User: The target is a YjbQ family protein.

Target sequence: MKFFQKEIRLKGYKRGFHLVTEEILYAFPELKKIKVGMCQIFIKHTSASLTVNENADPTVRTDFESHMNVMVPENAPYYIHTYEGPDDMPAHIKASLMGASVQIPISNGRLNLGIWQGVYLCEHRDHASGRNLVLTAFGE

Starting minibinder: DIKKTILEDVEEQLKEVSKRPMNKKTIKYLEGKVKALFSHLAYVFGYDENKKSDPEAYKEYLEAKEKVLKAVKEGKAEKIKKVELKEVKKLLSQ

The predicted pose of the binder on its target:
Amino acid sequence: MKFFQKEIRLKGYKRGFHLVTEEILYAFPELKKIKVGMCQIFIKHTSASLTVNENADPTVRTDFESHMNVMVPENAPYYIHTYEGPDDMPAHIKASLMGASVQIPISNGRLNLGIWQGVYLCEHRDHASGRNLVLTAFGE
Amino acid sequence: DIKKTILEDVEEQLKEVSKRPMNKKTIKYLEGKVKALFSHLAYVFGYDENKKSDPEAYKEYLEAKEKVLKAVKEGKAEKIKKVELKEVKKLLSQ
Repeated sequence: MKFFQKEIRLKGYKRGFHLVTEEILYAFPELKKIKVGMCQIFIKHTSASLTVNENADPTVRTDFESHMNVMVPENAPYYIHTYEGPDDMPAHIKASLMGASVQIPISNGRLNLGIWQGVYLCEHRDHASGRNLVLTAFGE
Repeated sequence: DIKKTILEDVEEQLKEVSKRPMNKKTIKYLEGKVKALFSHLAYVFGYDENKKSDPEAYKEYLEAKEKVLKAVKEGKAEKIKKVELKEVKKLLSQ
């Protein structure tokens, strides 16, 4: 049984939904050493999130951002957490709705994703710098 | 049996596209799908690593990708289906 863990910092992304699969794979060559296993990707932030979704049509990512802003508007009258700006409380809610981690099977030294699946960084803040991920892979 | 799964997914995607008019929106959708498909093939079968280690295999992969993208831009549904399946099957036979 092999275990690998690495912390990386993604480049800075603007608010929105971004494909980060290749950046993660480039940063984690140890994954190739696992024939059958699991990869967990965890984001060490409260105002950004991760998901696995469609990688082919950028309009999917555009619509995700637009729809999340409808679901979780800025400046709702019941928000009392306002000190960090109008995007901050919505970012916390969006991050909890989308989730802080993804778990992807490893097969033959590769993430066993479907053809049209990729890993999204869901950046919910207007002026964030790079986000930190913990990459954990284990298996045989 | 990743090759069989890939072919089934490609055939299913092409079947769904045949239900749509071949307009600019459909062509842009297909371009995205084809780019994702070829990126997936490169990842699974190591074509990106072949730039240096096997330049002829990498060239063949790029030529297949360009043939399919050209067919998509021409916007003729039967040609797109024929060319995409032909080029994918060719790469999978290696």

All structures and outcomes here are computed, not measured.

In the first trial, are the binder changes G32->Y and H40->F favourable for binding?

Reply: Yes, they are predicted to be favourable, and both are kept. The starting binder has no reliable placement on the target. Now, from binder helix 2, Y32 rests against target A56, D57 and P58, and F40 against target G114 and I115. The rings probably anchor the helix by covering these loops, though neither can be credited alone.

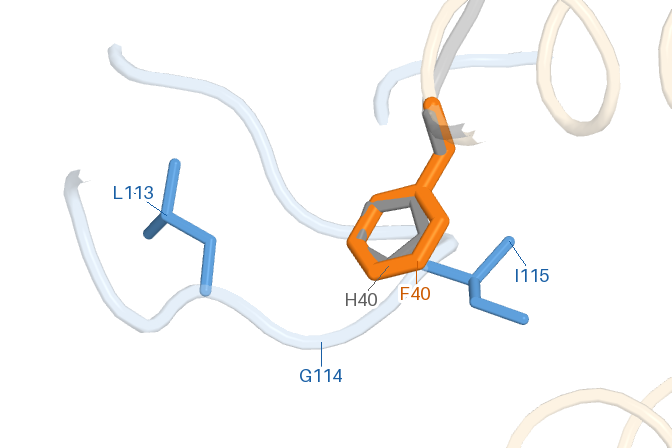
H40->F beside target L113, G114 and I115, with the old side chain gray, the new one orange and target residues blue. The close-ups each come from a single predicted structure, whose polar contacts are dashed; a bond that most other predictions lack is treated as absent in the text.

User: Would a variant with A36->F and F40->T bind less well than the best design so far?

Reply: Yes, far less well in the prediction, so it is dropped. In helix 2, A36 lay against target A56 and W116, and F40 against G114 and I115; the variant has no dependable pose. Phenylalanine may crowd position 36, while threonine may cover too little at 40.

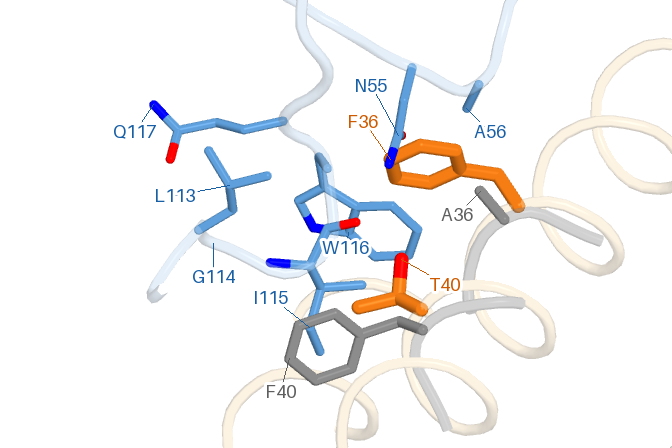
A36->F and F40->T laid onto the earlier pose, with target N55, A56 and L113 through Q117.

User: Would you expect Y32->S, L37->V, F40->Y and E49->D to loosen the binder's hold?

Reply: Yes, the predicted hold loosens greatly, and none is kept. The binder no longer settles convincingly. Previously, its Y32 covered target A56 through P58, L37 met I115 and W116, F40 met G114 and I115, and E49 in helix 3 formed a salt bridge with target K32. The shorter replacements may fail to reach their partners.

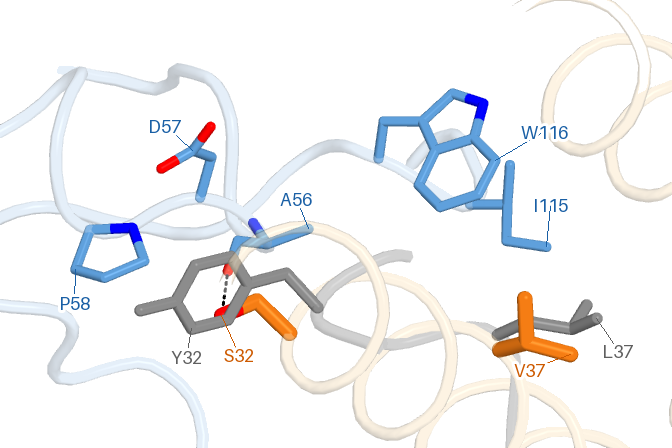
Y32->S and L37->V near target A56, D57, P58, I115 and W116.

User: Is binding better after Y29->H and S39->K, or not?

Reply: Better, by prediction, and both helix 2 changes carry forward. Y29 only grazed target D57, whereas H29 sits against it and hydrogen bonds to it. S39 had no lasting partner, whereas K39 forms a salt bridge with target E22. Both plausibly help by complementing acidic side chains.

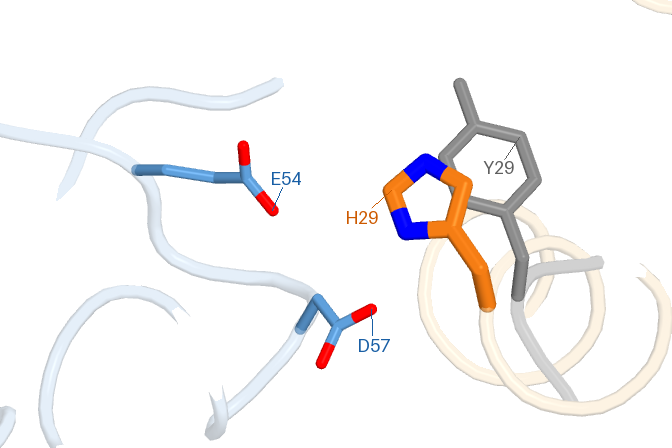
Y29->H near target E54 and D57.

User: Do F40->I and V44->L sacrifice binding strength?

Reply: Yes, much predicted strength is sacrificed, so both are discarded. On helix 2, F40 covered target G114 and I115, and V44 made a backbone hydrogen bond to target R110. The variant cannot be placed with confidence. Both replacements are still hydrophobic, which suggests that shape matters too.

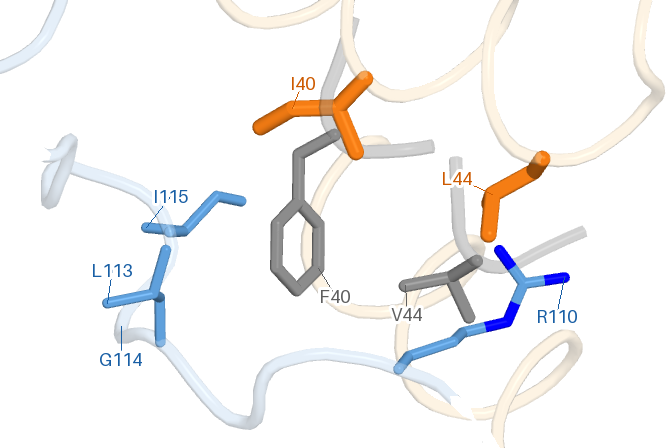
F40->I and V44->L near target R110, L113, G114 and I115.

User: Choose one label for Q13->E, E16->I, A77->M and K82->E: beneficial, detrimental or neutral.

Reply: Beneficial, as modelled, and all four are kept. In helix 1, E13 leans on target W116 as Q13 did. Position 16 in that helix and positions 77 and 82 in helix 5 make no consistent target contact before or after. Binder K33 gains a salt bridge with target E54, so the benefit may be indirect.

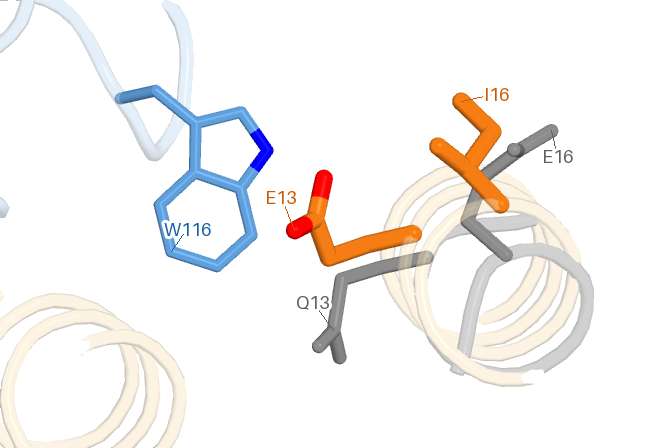
Q13->E and E16->I with target W116.

User: Are E13->L, Y32->W, F40->Y and Y43->F favourable together?

Reply: No, the prediction is unfavourable, and the best design so far stands. Binder positions 13, 32 and 40 keep their partners. In helix 2, Y43 touched target L25 and R110 and hydrogen bonded to the L111 backbone; F43, lacking the hydroxyl, keeps only R110, adding a backbone hydrogen bond there. Binder K33 gains a backbone hydrogen bond to target W116, but A36 and L37 lose that tryptophan, and D9 loses target I115. The missing hydroxyl may contribute, though it is not tested alone.

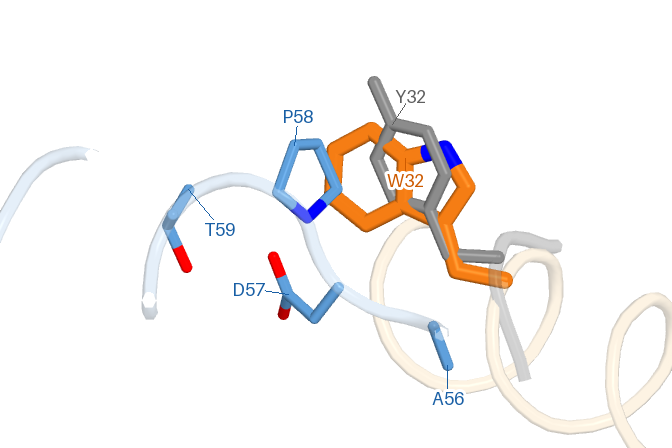
Y32->W near target A56, D57, P58 and T59.

User: Would a variant with D9->N, E13->D and K39->R bind less well?

Reply: Yes, it is predicted to bind less well and is set aside. In helix 1, positions 9 and 13 still touch target I115 and W116, respectively. R39 keeps the salt bridge to target E22, lies against it and hydrogen bonds to the N55 backbone. However, binder K33 loses its bridge to target E54, which may offset those gains.

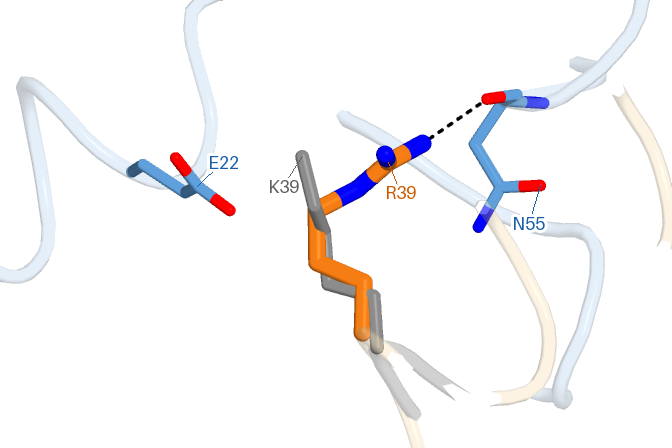
K39->R near target E22 and N55.

User: Would you expect F40->Y and N50->S to loosen the hold?

Reply: No, the computed hold is about the same, and neither is adopted. Y40 covers target G114 and I115 as F40 did, suggesting that the added hydroxyl is tolerated. Position 50, in binder helix 3, has no regular target partner either way.

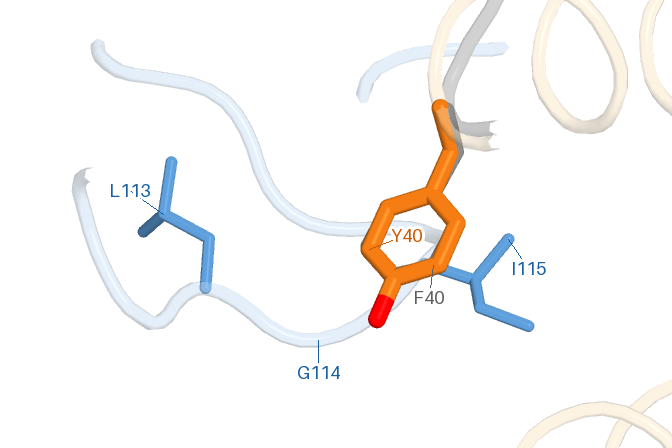
F40->Y near target L113, G114 and I115.

User: Is binding better after Y32->F and F40->W, or not?

Reply: No, predicted binding is worse, so Y32 and F40 stay. F32 still meets target A56, D57 and P58. W40 keeps target I115 and hydrogen bonds to the L113 backbone, but leaves G114. The larger ring may fit less snugly, or the hydroxyl at 32 may matter.

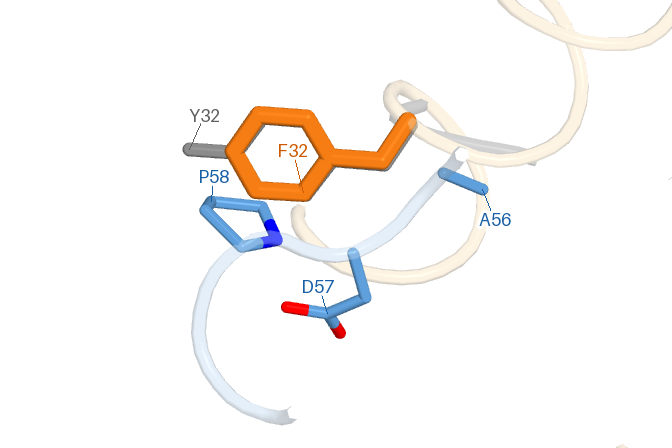
Y32->F near target A56, D57 and P58.

User: Do R20->P, K52->E and E84->M sacrifice binding strength?

Reply: No, predicted strength improves, and all three carry forward. They sit in a binder loop, helix 3 and helix 5, respectively, with no persistent target contact before or after. Binder K33 gains a backbone hydrogen bond to target W116, and V44 settles against target R110. Meanwhile, binder I6 loses target I115, and A36 and L37 lose W116. Proline might stiffen the loop, but the contacts do not clearly explain the gain.

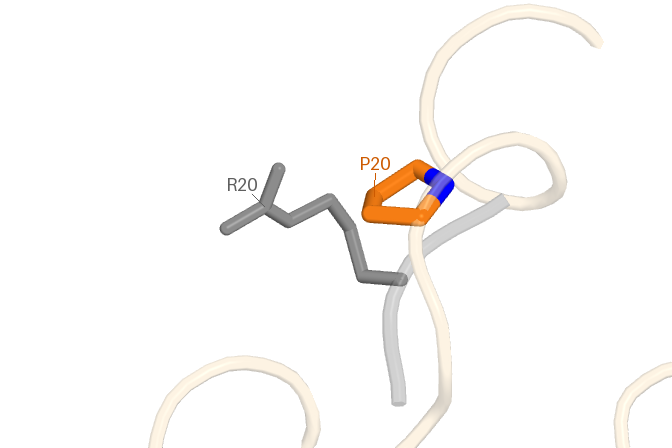
R20->P, with no target residue close enough to draw.

User: Which label fits D9->G, V10->P and L37->K: beneficial, detrimental or neutral?

Reply: Strongly detrimental in the prediction, so none is kept. In helix 1, D9 brushed target I115 and W116, and V10 brushed I115; their replacements lose those touches. K37 meets I115 as L37 did. Binder A36 regains target W116, but K33 loses its hydrogen bond there, and V44 its packing against target R110. Glycine and proline may destabilise the helix, and lysine puts a charge beside a hydrophobic patch.

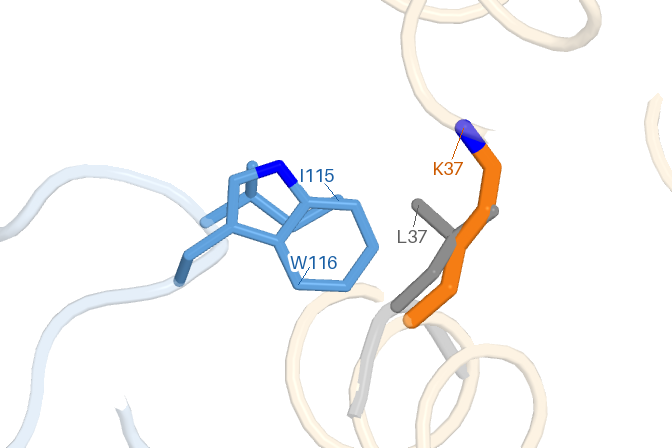
L37->K near target I115 and W116.

User: Are E13->F, Y32->R, V44->N and E66->K favourable for binding?

Reply: No, they are modelled as unfavourable and dropped. F13 retains target W116, and R32 retains A56 through P58 while adding a salt bridge to D57. Position 66, in binder helix 4, still has no steady partner. N44 only skims target R110, losing valine's packing and backbone hydrogen bond, although binder Y43 gains such a bond to R110. Losing the valine or the ring at 32 may outweigh the new bonds.

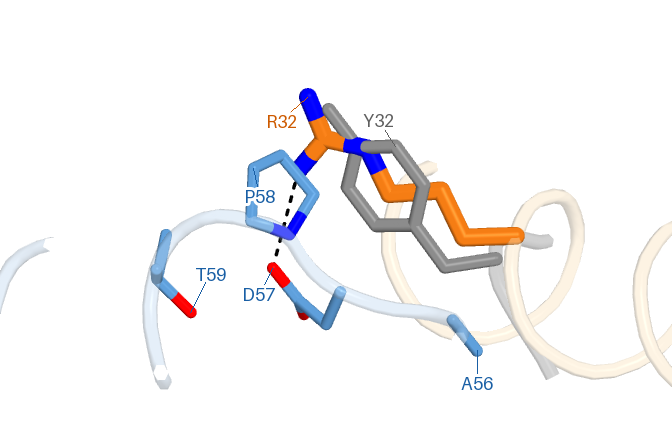
Y32->R near target A56, D57, P58 and T59.

User: Would a variant with E13->D, A36->G, L37->V and V44->M bind less well?

Reply: Yes, predicted binding is far weaker, and the best design so far stays. The original residues met target W116, A56, I115 and R110, respectively; now no trustworthy pose emerges. Smaller side chains may leave gaps, and glycine may weaken helix 2.

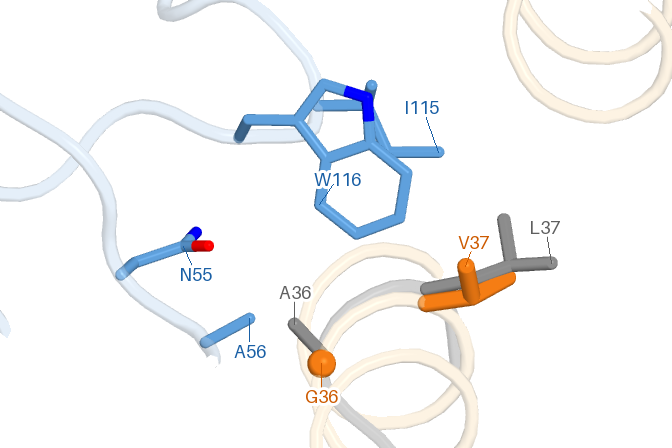
L37->V and A36->G near target N55, A56, I115 and W116.

User: Would you expect Y32->W, V34->T, F40->Y and V44->I to loosen the hold?

Reply: Yes, the modelled hold loosens, so these helix 2 changes are discarded. W32 adds target T59 to tyrosine's partners, Y40 keeps G114 and I115, and position 34 still has no stable target contact. I44 keeps the backbone hydrogen bond to target R110 but stops nestling against it, while binder Y43 gains a backbone bond there. Poorer fit at 44 could contribute, but the cause is not isolated.

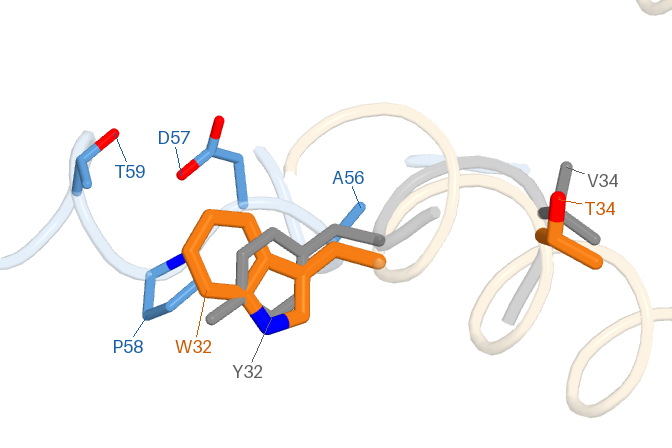
Y32->W and V34->T with target A56, D57, P58 and T59.

User: Do D9->I and K33->A sacrifice binding strength?

Reply: Yes, predicted strength falls sharply, and neither is kept. Binder D9 only grazed target I115 and W116, whereas K33, in helix 2, lay against A56 and W116 and made a backbone hydrogen bond to W116. The variant's placement is uncertain. Losing lysine's long side chain seems the likelier cause, though D9->I may share in it.

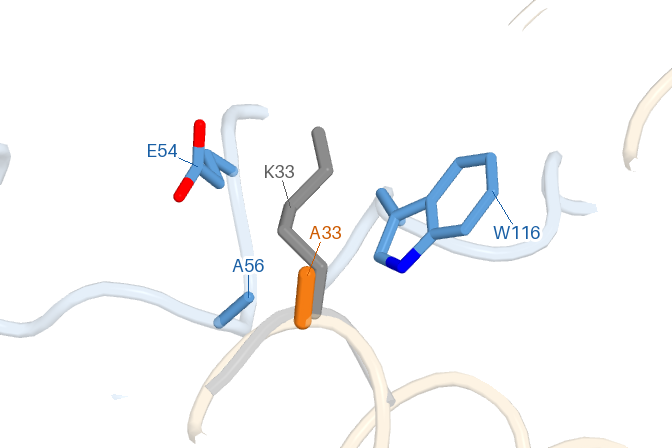
K33->A laid onto the earlier pose, with target E54, A56 and W116.

User: Which design is best overall, and what does this target want?

Reply: The design from the trial of R20->P, K52->E and E84->M is predicted to bind far better than the start, with a confidently modelled interface. It also carries Q13->E, E16->I, Y29->H, G32->Y, S39->K, H40->F, A77->M and K82->E.

Final sequence: DIKKTILEDVEEELKIVSKPPMNKKTIKHLEYKVKALFKFLAYVFGYDENKESDPEAYKEYLEAKEKVLKAVKEGKMEKIKEVMLKEVKKLLSQ

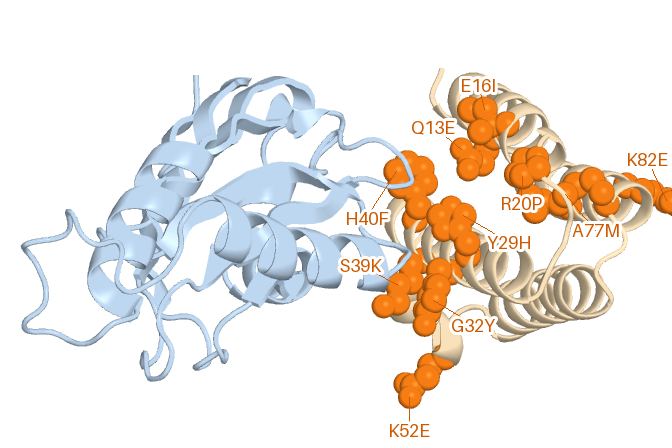
The final complex, with the target pale blue, the binder pale orange and side chains that differ from the start as orange spheres.

The predictions favour an interface carried by binder helix 2, supported by E13 against target W116. They favour aromatic rings on the target's loops: tyrosine at 32 over A56 through P58, phenylalanine or tyrosine at 40 over G114 and I115, and tyrosine at 43 reaching L25, R110 and the L111 backbone. Hydrophobic residues of matching size complete the surface, with binder A36 at target A56, L37 at I115 and V44 at R110. Binder K33 lies along target A56 and W116, while H29 and K39 offer polar partners to the target's acidic D57 and E22.

The predictions disfavour variants with nonaromatic residues at 40, bulk at 36, shortened side chains at 32, 33 or 37, charge at 37, replacements for V44, or glycine and proline in the contacting helices. Each warning comes from changes made together, so it marks a likely risk rather than an isolated cause.